The target is a class II aldolase/adducin N-terminal domain-containing protein from Thermoplasmata, and the sequence used may represent one domain of it. The site is a largely nonpolar helical surface bordered by loops and basic side chains.

Target sequence: MEGFGLQFFQLSKDKVRPPVILEVIQLGREVADKTGIVSVRYGKRMVSTAFPMPLNKLTEDVFVEVVDYDPVKNTLMFIGEPQPSALLAVHLLLLRVREDINLIVHLHKVEENTVDPLKRAKEIFSSVKGEGYVFKNKEESLFFGKGFADTVERLKEEM

Starting design, a 64-residue minibinder: SLIRFEGYVNGEEVLYLFRSAKKGDKESIEAIKDAMERVKNSDQEPEEKKFYLKELEEILAEVQ

Predicted starting complex, target first:
């Protein structure tokens, strides 16, 4: 894991409480039995469920606010108590370059604990040609959305 | 038309240039080269300059 030693810097243990959390929990109940992460644009930051879990079991306690990611030092800076997944660094990078996207639903069939966030973001862009809304491989699916409604619609089309 | 970045090259700019380079046009290639010159001429830490120059060189190699 030497080349992918992602560092996590917890800025505070404050609970994350923006109203958008309730919409994420509701989205999870509408897509039921999938395991994954949901990330939402929050100004220049991102509010996200912290780690892969059944989306129909999301609670307020599993959220973090991702403040920044530094690819040189490979460090993710966040607020909240739960330990973030390394995938949150990938999500933040994707939101920052895709101005048209406000929501990422990342379904993951197998837990991966090591990721190079900049390399992974490039792979996703290559696969979707920089403009697509769905990325899939053998182990995962990412669904991009402009808001909750179009994202839920896109997820239901996959089911 | 390309977004103009100011200050130090960072991860956001690298991904933006990577996305733009997929179009393969002359303006995207020039933007990558301009970013490389900004890194070379910057007072960023040597570790940061090395990291970003490598990333930009890889993007440029893929579109030429």
């Amino acid at each position: 894991m030497e080349g992918f030693g992602l560092q996590f810097f917890q800025l505070s243990k404050d609970k994350v409480r923006p109203p958008v959390i309730l919409e994420v929990i509701q989205l999870g109940r509408e897509v039921a039995d999938k395991t994954g992460i949901v990330s939402v644009r929050y100004g220049k930051r991102m509010v996200s469920t912290a780690f892969p879990m059944p989306l129909n079991k999301l609670t307020e306690d599993v959220f973090v606010e991702v403040v920044d990611y530094d690819p040189v030092k490979n460090t993710l800076m966040f607020i909240g108590e739960p330990q973030p997944s390394a995938l949150l660094a990938v999500h933040l990078l994707l939101l920052r370059v895709r101005e048209d996207i406000n929501l990422i639903v990342h379904l993951h069939k197998v837990e991966e604990n090591t990721v190079d966030p900049l390399k992974r973001a490039k792979e996703i862009f290559s696969s979707v040609k920089g403009e697509g809304y769905v990325f899939k491989n053998k182990e995962e699916s990412l669904f991009f959305g402009k808001g909750f409604a179009d994202t839920v619609e896109r997820l239901k089309e996959e089911m | 038309s390309l977004i103009r970045f100011e200050g130090y090259v960072n991860g956001e700019e690298v991904l933006y240039l990577f996305r733009s380079a997929k179009k393969g046009d002359k303006e995207s290639i020039e933007a990558i080269k301009d970013a490389m010159e900004r890194v070379k001429n910057s007072d960023q830490e040597p570790e940061e300059k090395k990291f970003y120059l490598k990333e930009l060189e890889e993007i440029l190699a893929e579109v030429q």

The target's helices contribute Leu93, Leu94, Arg96, Val97, Leu118, Ala121, Lys122, Phe125 and Ser126 to the site, and its loops add Pro71, Val72, Arg98 and Gly130. The binder faces them with helices 1 and 3. All structures and binding outcomes here are computed, not measured. Each variant is built on the current lead, initially the starting design, and compared with it. Mutations are always in the binder.

## Variant 1: positions 18 and 55

Asparagine goes in place of Phe18, which rests against target Lys122, and methionine in place of Glu55, which forms a salt bridge with that lysine and contacts target Leu118. The predicted interaction with the target suffers greatly. No reliable bound structure emerges. Losing both nonpolar cover and a countercharge for Lys122 may be responsible, though the two effects cannot be separated.

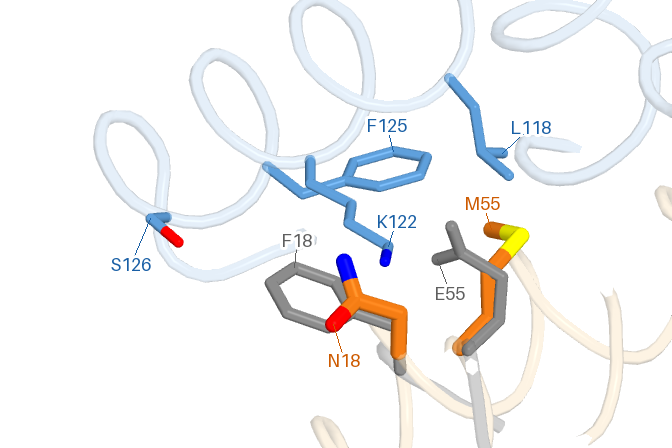
Asn18 and Met55 (new side chains, orange) are overlaid on the earlier pose with Phe18 and Glu55 (old, gray), beside target Leu118, Lys122 and Phe125 (blue). Each close-up shows one of several predicted models, with close polar atoms joined by dashes; the text counts only contacts that most of the models share.

## Variant 2: positions 15, 50 and 51

This variant has tyrosine in place of both Leu15 and Phe51, and glutamate in place of Lys50, which has no stable contact. Leu15 sits among target Leu93, Val97, Leu118, Ala121 and Phe125, while Phe51 covers target Pro71, Val72 and Leu118. Next to the current lead, the variant is predicted to bind far worse. Its placement is uncertain, plausibly because these nonpolar patches accommodate extra bulk and hydroxyl groups poorly.

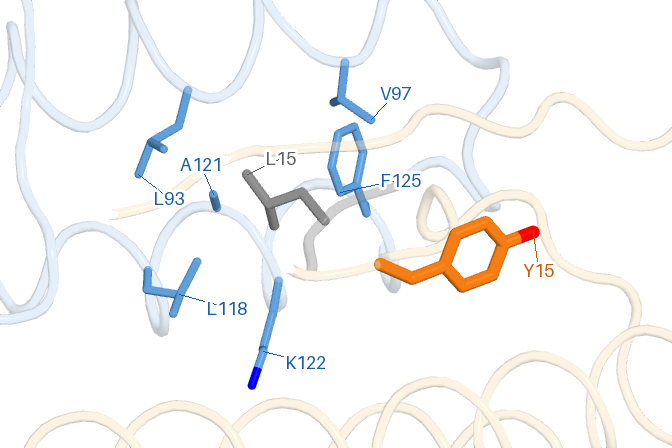
Tyrosine in place of Leu15 is overlaid on the earlier pose, among target Leu93, Val97, Leu118, Ala121 and Phe125.

## Variant 3: positions 8 and 20

Aspartate goes in place of Tyr8 in a loop, and tyrosine in place of Ser20 on helix 1. Neither original residue contacts the target consistently. Versus the current lead, the variant is predicted to be much the stronger binder, and both mutations are carried forward. Asp8 stays clear of the target, while Tyr20 grazes target Val97, Arg98 and Glu131. The ring may extend the interface, but such light contact does not fully explain the gain.

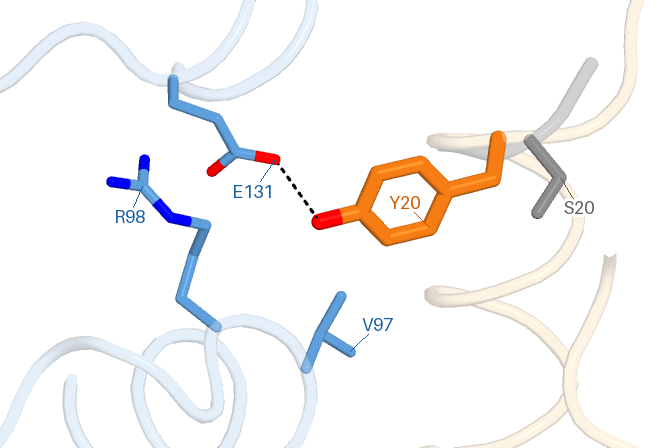
Tyrosine in place of Ser20 is shown with target Val97, Arg98 and Glu131.

## Variant 4: positions 11, 14 and 16

Helix 1 receives methionine in place of Gly11 and phenylalanine in place of both Val14 and Tyr16. Gly11 lightly contacts target Pro71, Leu93 and Leu118, Val14 brushes that same Leu118, and Tyr16 rests on target Val97. Predicted binding is greatly weakened relative to the current lead. Met11 reaches Pro71 and Phe14 reaches Leu118, but the binder shifts and Phe16 disengages. Binder Glu12 loses target Arg96, and binder Leu15 loses Leu93 and Val97. The added bulk may push the helix out of its seat.

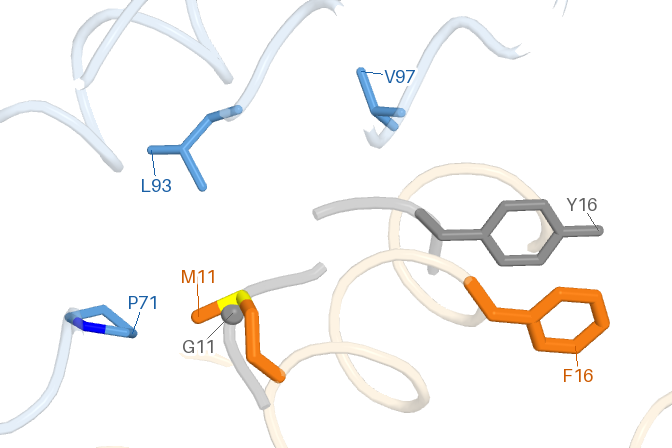
Methionine in place of Gly11 and phenylalanine in place of Tyr16 appear with target Pro71, Leu93 and Val97.

## Variant 5: positions 12 and 48

Proline goes in place of Glu12, which lies against target Arg96, and aspartate in place of Glu48, which contacts target Val72. For modelled binding, the pair is strongly detrimental. Asp48 still meets Val72, but Pro12 makes no lasting contact, and the binder moves so that its Phe18 takes over target Phe125 from its Leu15. Proline lacks a backbone amide hydrogen and may distort helix 1, although Asp48 could also contribute.

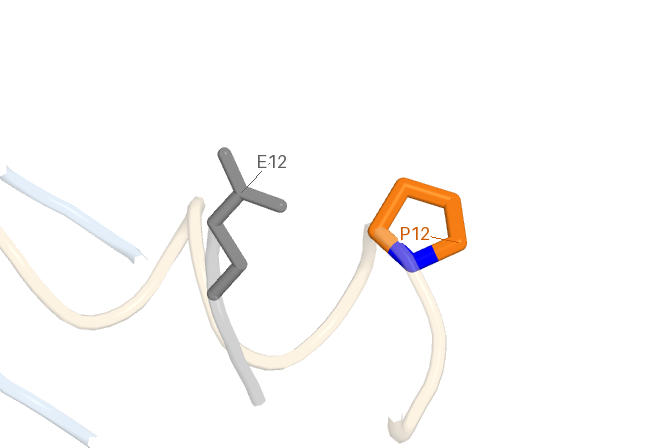
Proline in place of Glu12 is shown with the old binder overlaid on the new pose.

## Variant 6: positions 12 and 19

The mutations are threonine in place of Glu12, beside target Arg96, and leucine in place of Arg19. In the current lead, Arg19 contacts target Val97 and Phe125 and hydrogen-bonds to the backbone of target Gly130. The predicted interaction benefits, and this variant becomes the current lead. Thr12 retains Arg96, while Leu19 lies against target Arg98, Phe125, Lys129 and Gly130. Removing a positive charge near basic residues may outweigh the lost hydrogen bond, though neither mutation is tested alone.

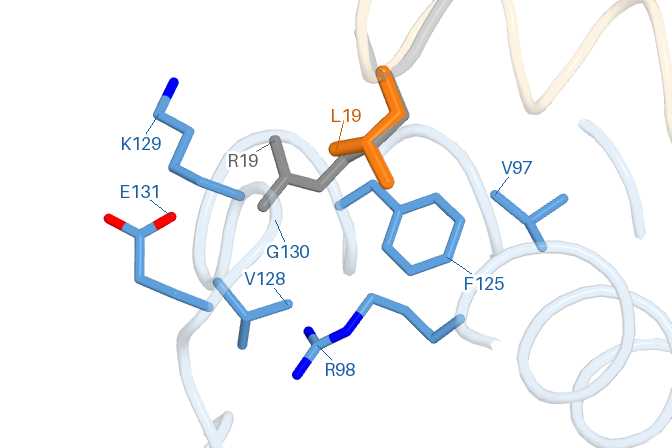
Leucine in place of Arg19 is shown with target Val97, Arg98, Phe125, Lys129 and Gly130.

## Variant 7: positions 19 and 51

Lysine goes in place of Leu19, which adjoins target Arg98, Phe125, Lys129 and Gly130, and glutamine in place of Phe51, which covers target Pro71, Val72 and Leu118. Next to the current lead, the variant is expected to bind much worse. It has no well-defined position on the target. Lysine probably reintroduces charge repulsion, while glutamine gives up a broad hydrophobic contact.

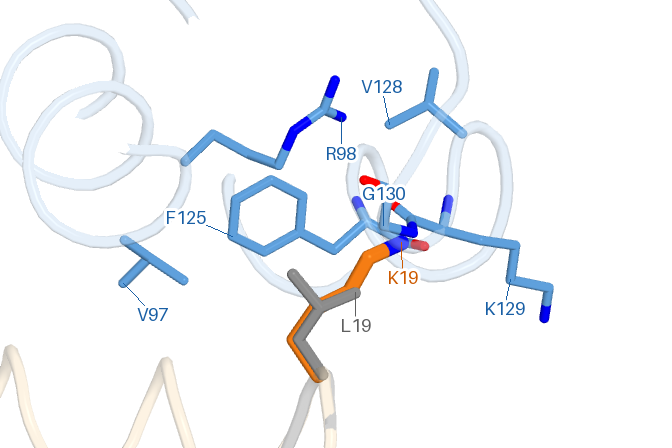
Lysine in place of Leu19 is overlaid on the earlier pose, near target Arg98, Phe125 and Lys129.

## Variant 8: positions 18 and 48

This variant carries arginine in place of Phe18, next to target Lys122, and aspartate in place of Glu48, next to target Val72. Versus the current lead, it is computed to be by far the weaker binder. Its contacts cannot be assigned reliably. Arginine may repel Lys122, and aspartate is shorter and less suited to a helix than glutamate.

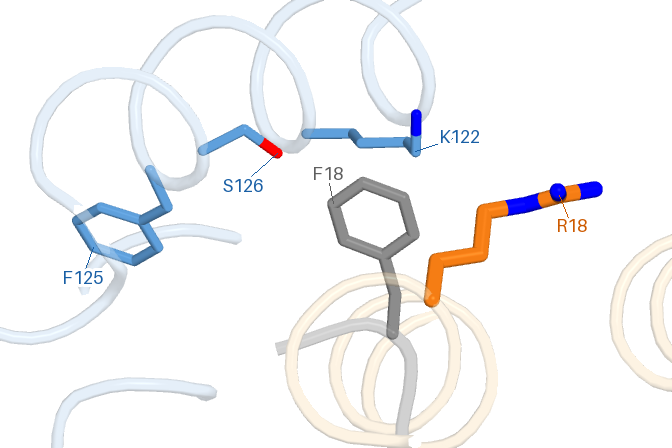
Arginine in place of Phe18 appears with target Lys122, Phe125 and Ser126.

## Variant 9: positions 15, 18 and 47

Methionine goes in place of Leu15 in the central hydrophobic patch, tryptophan in place of Phe18 on target Lys122, and isoleucine in place of Glu47, which grazes target Val72. Predicted binding falls sharply relative to the current lead. The complex is poorly defined. Longer or larger side chains at 15 and 18 may spoil a close fit despite being hydrophobic.

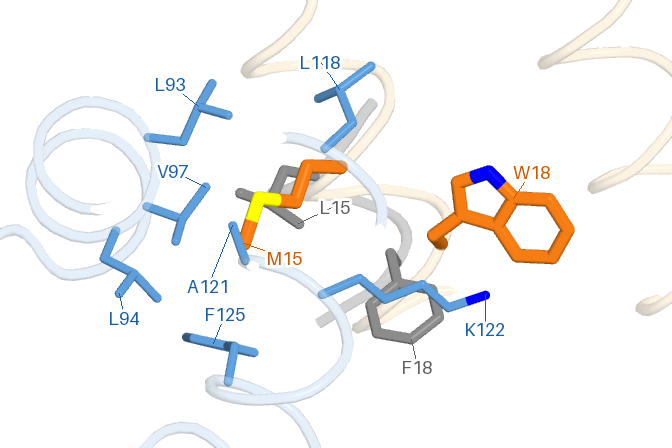
Methionine in place of Leu15 and tryptophan in place of Phe18 appear with target Leu93, Val97, Leu118, Lys122 and Phe125.

## Variant 10: positions 47 and 48

Helix 3 receives methionine in place of Glu47 and isoleucine in place of Glu48. The first glutamate skims target Val72, and the second rests against it. For predicted binding, these mutations are highly detrimental. No dependable contacts are available to explain this. Branching at 48 may fit poorly, or the two negative charges may matter near a partly basic site.

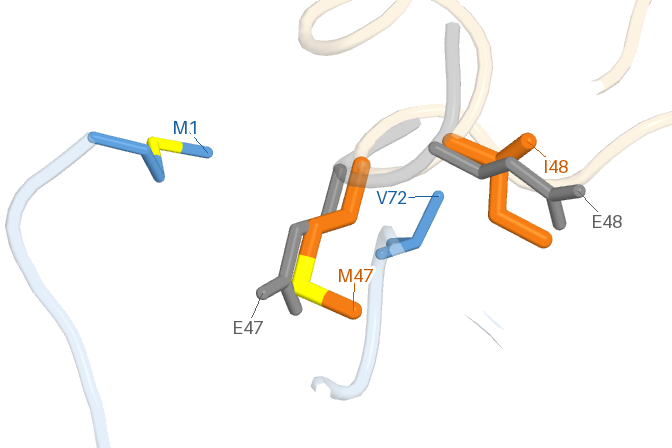
Methionine in place of Glu47 and isoleucine in place of Glu48 are shown with target Met1 and Val72.

## Variant 11: positions 19 and 20

Arginine goes in place of Leu19, which contacts target Arg98, Phe125, Lys129 and Gly130, and phenylalanine in place of Tyr20, which now also rests on Gly130. The modelled interaction suffers greatly. Arg19 contacts Phe125 and hydrogen-bonds to the Gly130 backbone, while Phe20 only brushes target Val97. That bond apparently cannot offset the added positive charge, the loss of tyrosine's loop contact, or both.

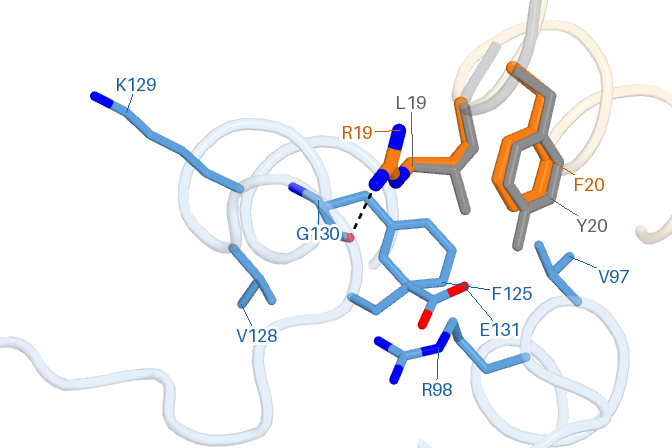
Arginine in place of Leu19 and phenylalanine in place of Tyr20 appear with target Val97, Arg98, Phe125 and Gly130.

## Variant 12: positions 18 and 19

The variant has isoleucine in place of Phe18, on target Lys122, and phenylalanine in place of Leu19, among target Arg98, Phe125, Lys129 and Gly130. Next to the current lead, it is predicted to bind far worse. No clear binding mode results. Isoleucine may cover the lysine less well than a flat ring, and a ring at 19 may be too large.

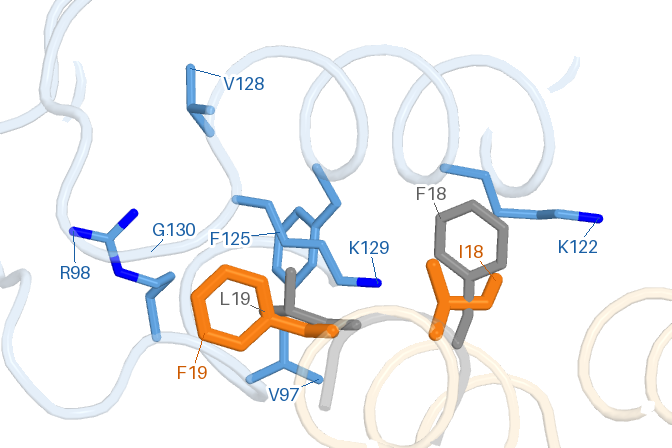
Isoleucine in place of Phe18 and phenylalanine in place of Leu19 appear with target Arg98, Lys122, Phe125 and Gly130.

## Variant 13: positions 4, 19 and 47

Lysine goes in place of Arg4, threonine in place of Leu19, and aspartate in place of Glu47. Arg4 is a loop residue without stable target contact, Leu19 meets target Arg98, Phe125, Lys129 and Gly130, and Glu47 grazes target Val72. Versus the current lead, the variant is expected to be the stronger binder, and all three mutations are retained.

Lys4 and Asp47 behave like their predecessors, while Thr19 keeps only Phe125. Binder Tyr20 gains a hydrogen bond to the Gly130 backbone, and binder Glu55 loses contact with target Leu118. A smaller neutral residue at 19 may let Tyr20 settle against the loop, although its contribution is not isolated.

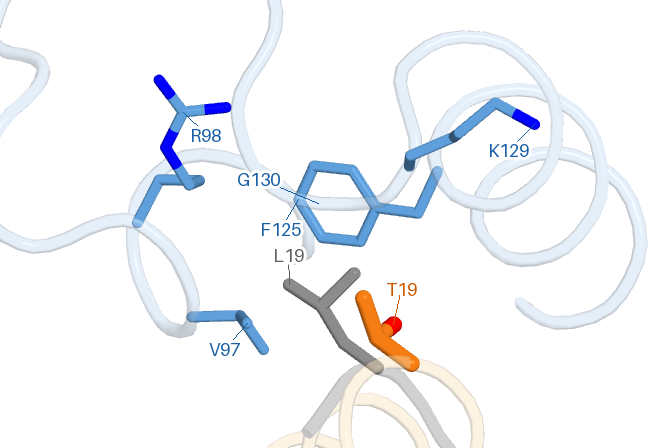
Threonine in place of Leu19 is shown with target Arg98, Phe125, Lys129 and Gly130.

## Variant 14: positions 12, 15 and 52

The mutations are glutamate in place of Thr12, on target Arg96, tyrosine in place of Leu15, in the central patch, and phenylalanine in place of Tyr52, on target Pro71 and Val72. Computed binding is greatly weakened relative to the current lead. The binder cannot be placed with confidence. Crowding by Tyr15 is a likely cause, since variant 2 shares it and earlier leads accommodate Glu12.

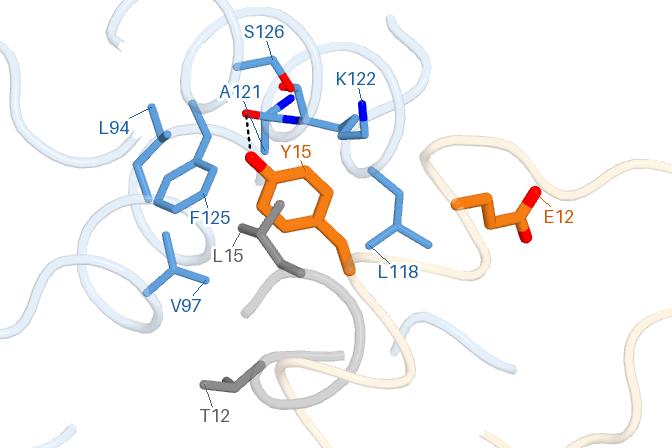
Tyrosine in place of Leu15 and glutamate in place of Thr12 appear with target Val97, Leu118, Ala121 and Phe125.

## Variant 15: positions 14 and 34

Isoleucine goes in place of Val14, which brushes target Leu118, and asparagine in place of Asp34, which lies on helix 2 without stable contact. For predicted binding, the pair is essentially neutral, and the current lead is kept. Ile14 meets Leu118 more fully, but this added contact seems to count for little.

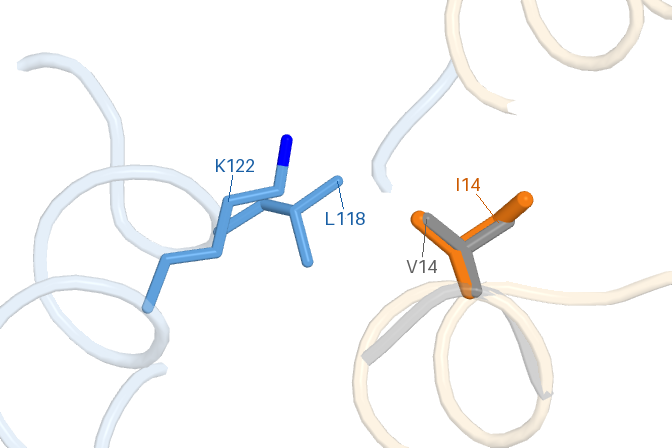
Isoleucine in place of Val14 is shown with target Leu118 and Lys122.

## Variant 16: positions 48, 54 and 61

Helix 3 receives glutamine in place of Glu48, serine in place of Lys54, and lysine in place of Ala61. Only Glu48 has a consistent partner, target Val72. The predicted interaction is largely unaffected, and the mutations are not retained. Gln48 keeps the Val72 contact, suggesting that shape matters more than charge here.

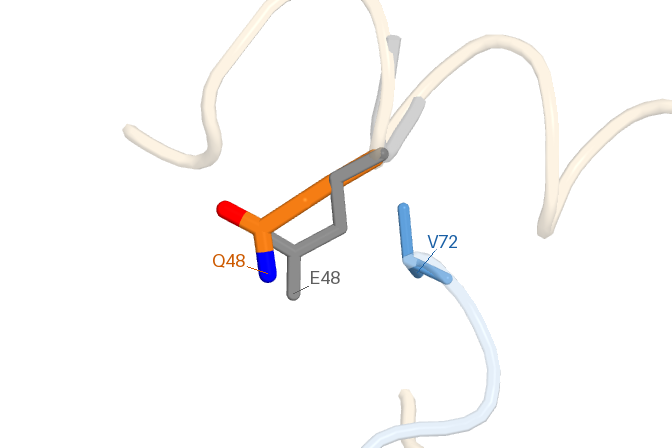
Glutamine in place of Glu48 is shown with target Val72.

## Variant 17: positions 12 and 52

Phenylalanine goes in place of Thr12, which contacts target Arg96, and arginine in place of Tyr52, which covers target Pro71 and Val72. Next to the current lead, the variant is modelled to bind much worse. Its bound arrangement is uncertain. Phenylalanine may crowd Arg96, while arginine would put a charge on a nonpolar loop.

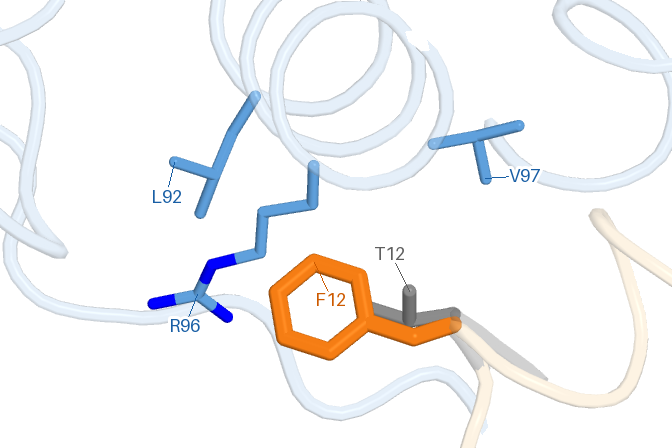
Phenylalanine in place of Thr12 is overlaid on the earlier pose, near target Leu92, Arg96 and Val97.

## Final design and interface preferences

Variant 13 is the best overall, with a confidently modelled interface and far better predicted binding than the starting design. It carries the new residues Lys4, Asp8, Thr12, Thr19, Tyr20 and Asp47.

Final sequence: SLIKFEGDVNGTEVLYLFTYAKKGDKESIEAIKDAMERVKNSDQEPDEKKFYLKELEEILAEVQ

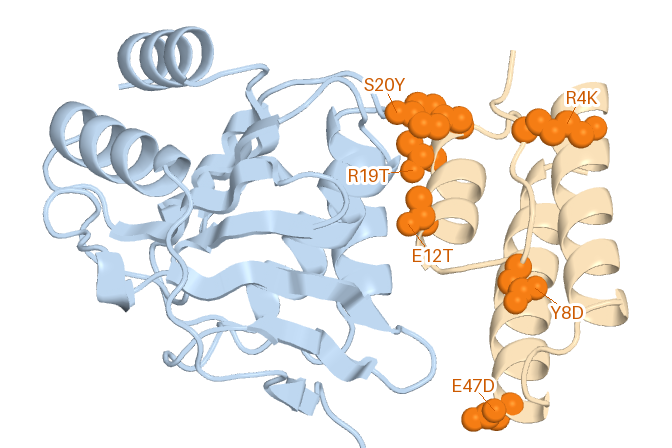
The final complex shows the target in pale blue and the binder in pale orange, with side chains that differ from the start as orange spheres.

Because every variant combines mutations, preferences at single positions are inferences. On binder helix 1, the predictions favor leucine at 15 for the patch formed by target Leu93, Val97, Ala121 and Phe125, supported by Thr12 on target Arg96 and Tyr16 on Val97. They also favor a small neutral residue at 19 beside a tyrosine at 20 that can hydrogen-bond to target Gly130. Target Lys122 is best served by binder Phe18 together with a salt bridge from binder Glu55. On helix 3, the preferred cover for target Pro71 and Val72 is aromatic Phe51 and Tyr52, with glutamate or glutamine at 48.

The predictions disfavor positive charge at binder positions 18, 19 and 52, extra bulk at 11 and 15, and proline or a large ring at 12. They also disfavor replacing Phe18, placing a ring at 19, making 51 more polar, and making 47 and 48 hydrophobic together. Overall, they favor close fit and compatible charge over added hydrophobic bulk.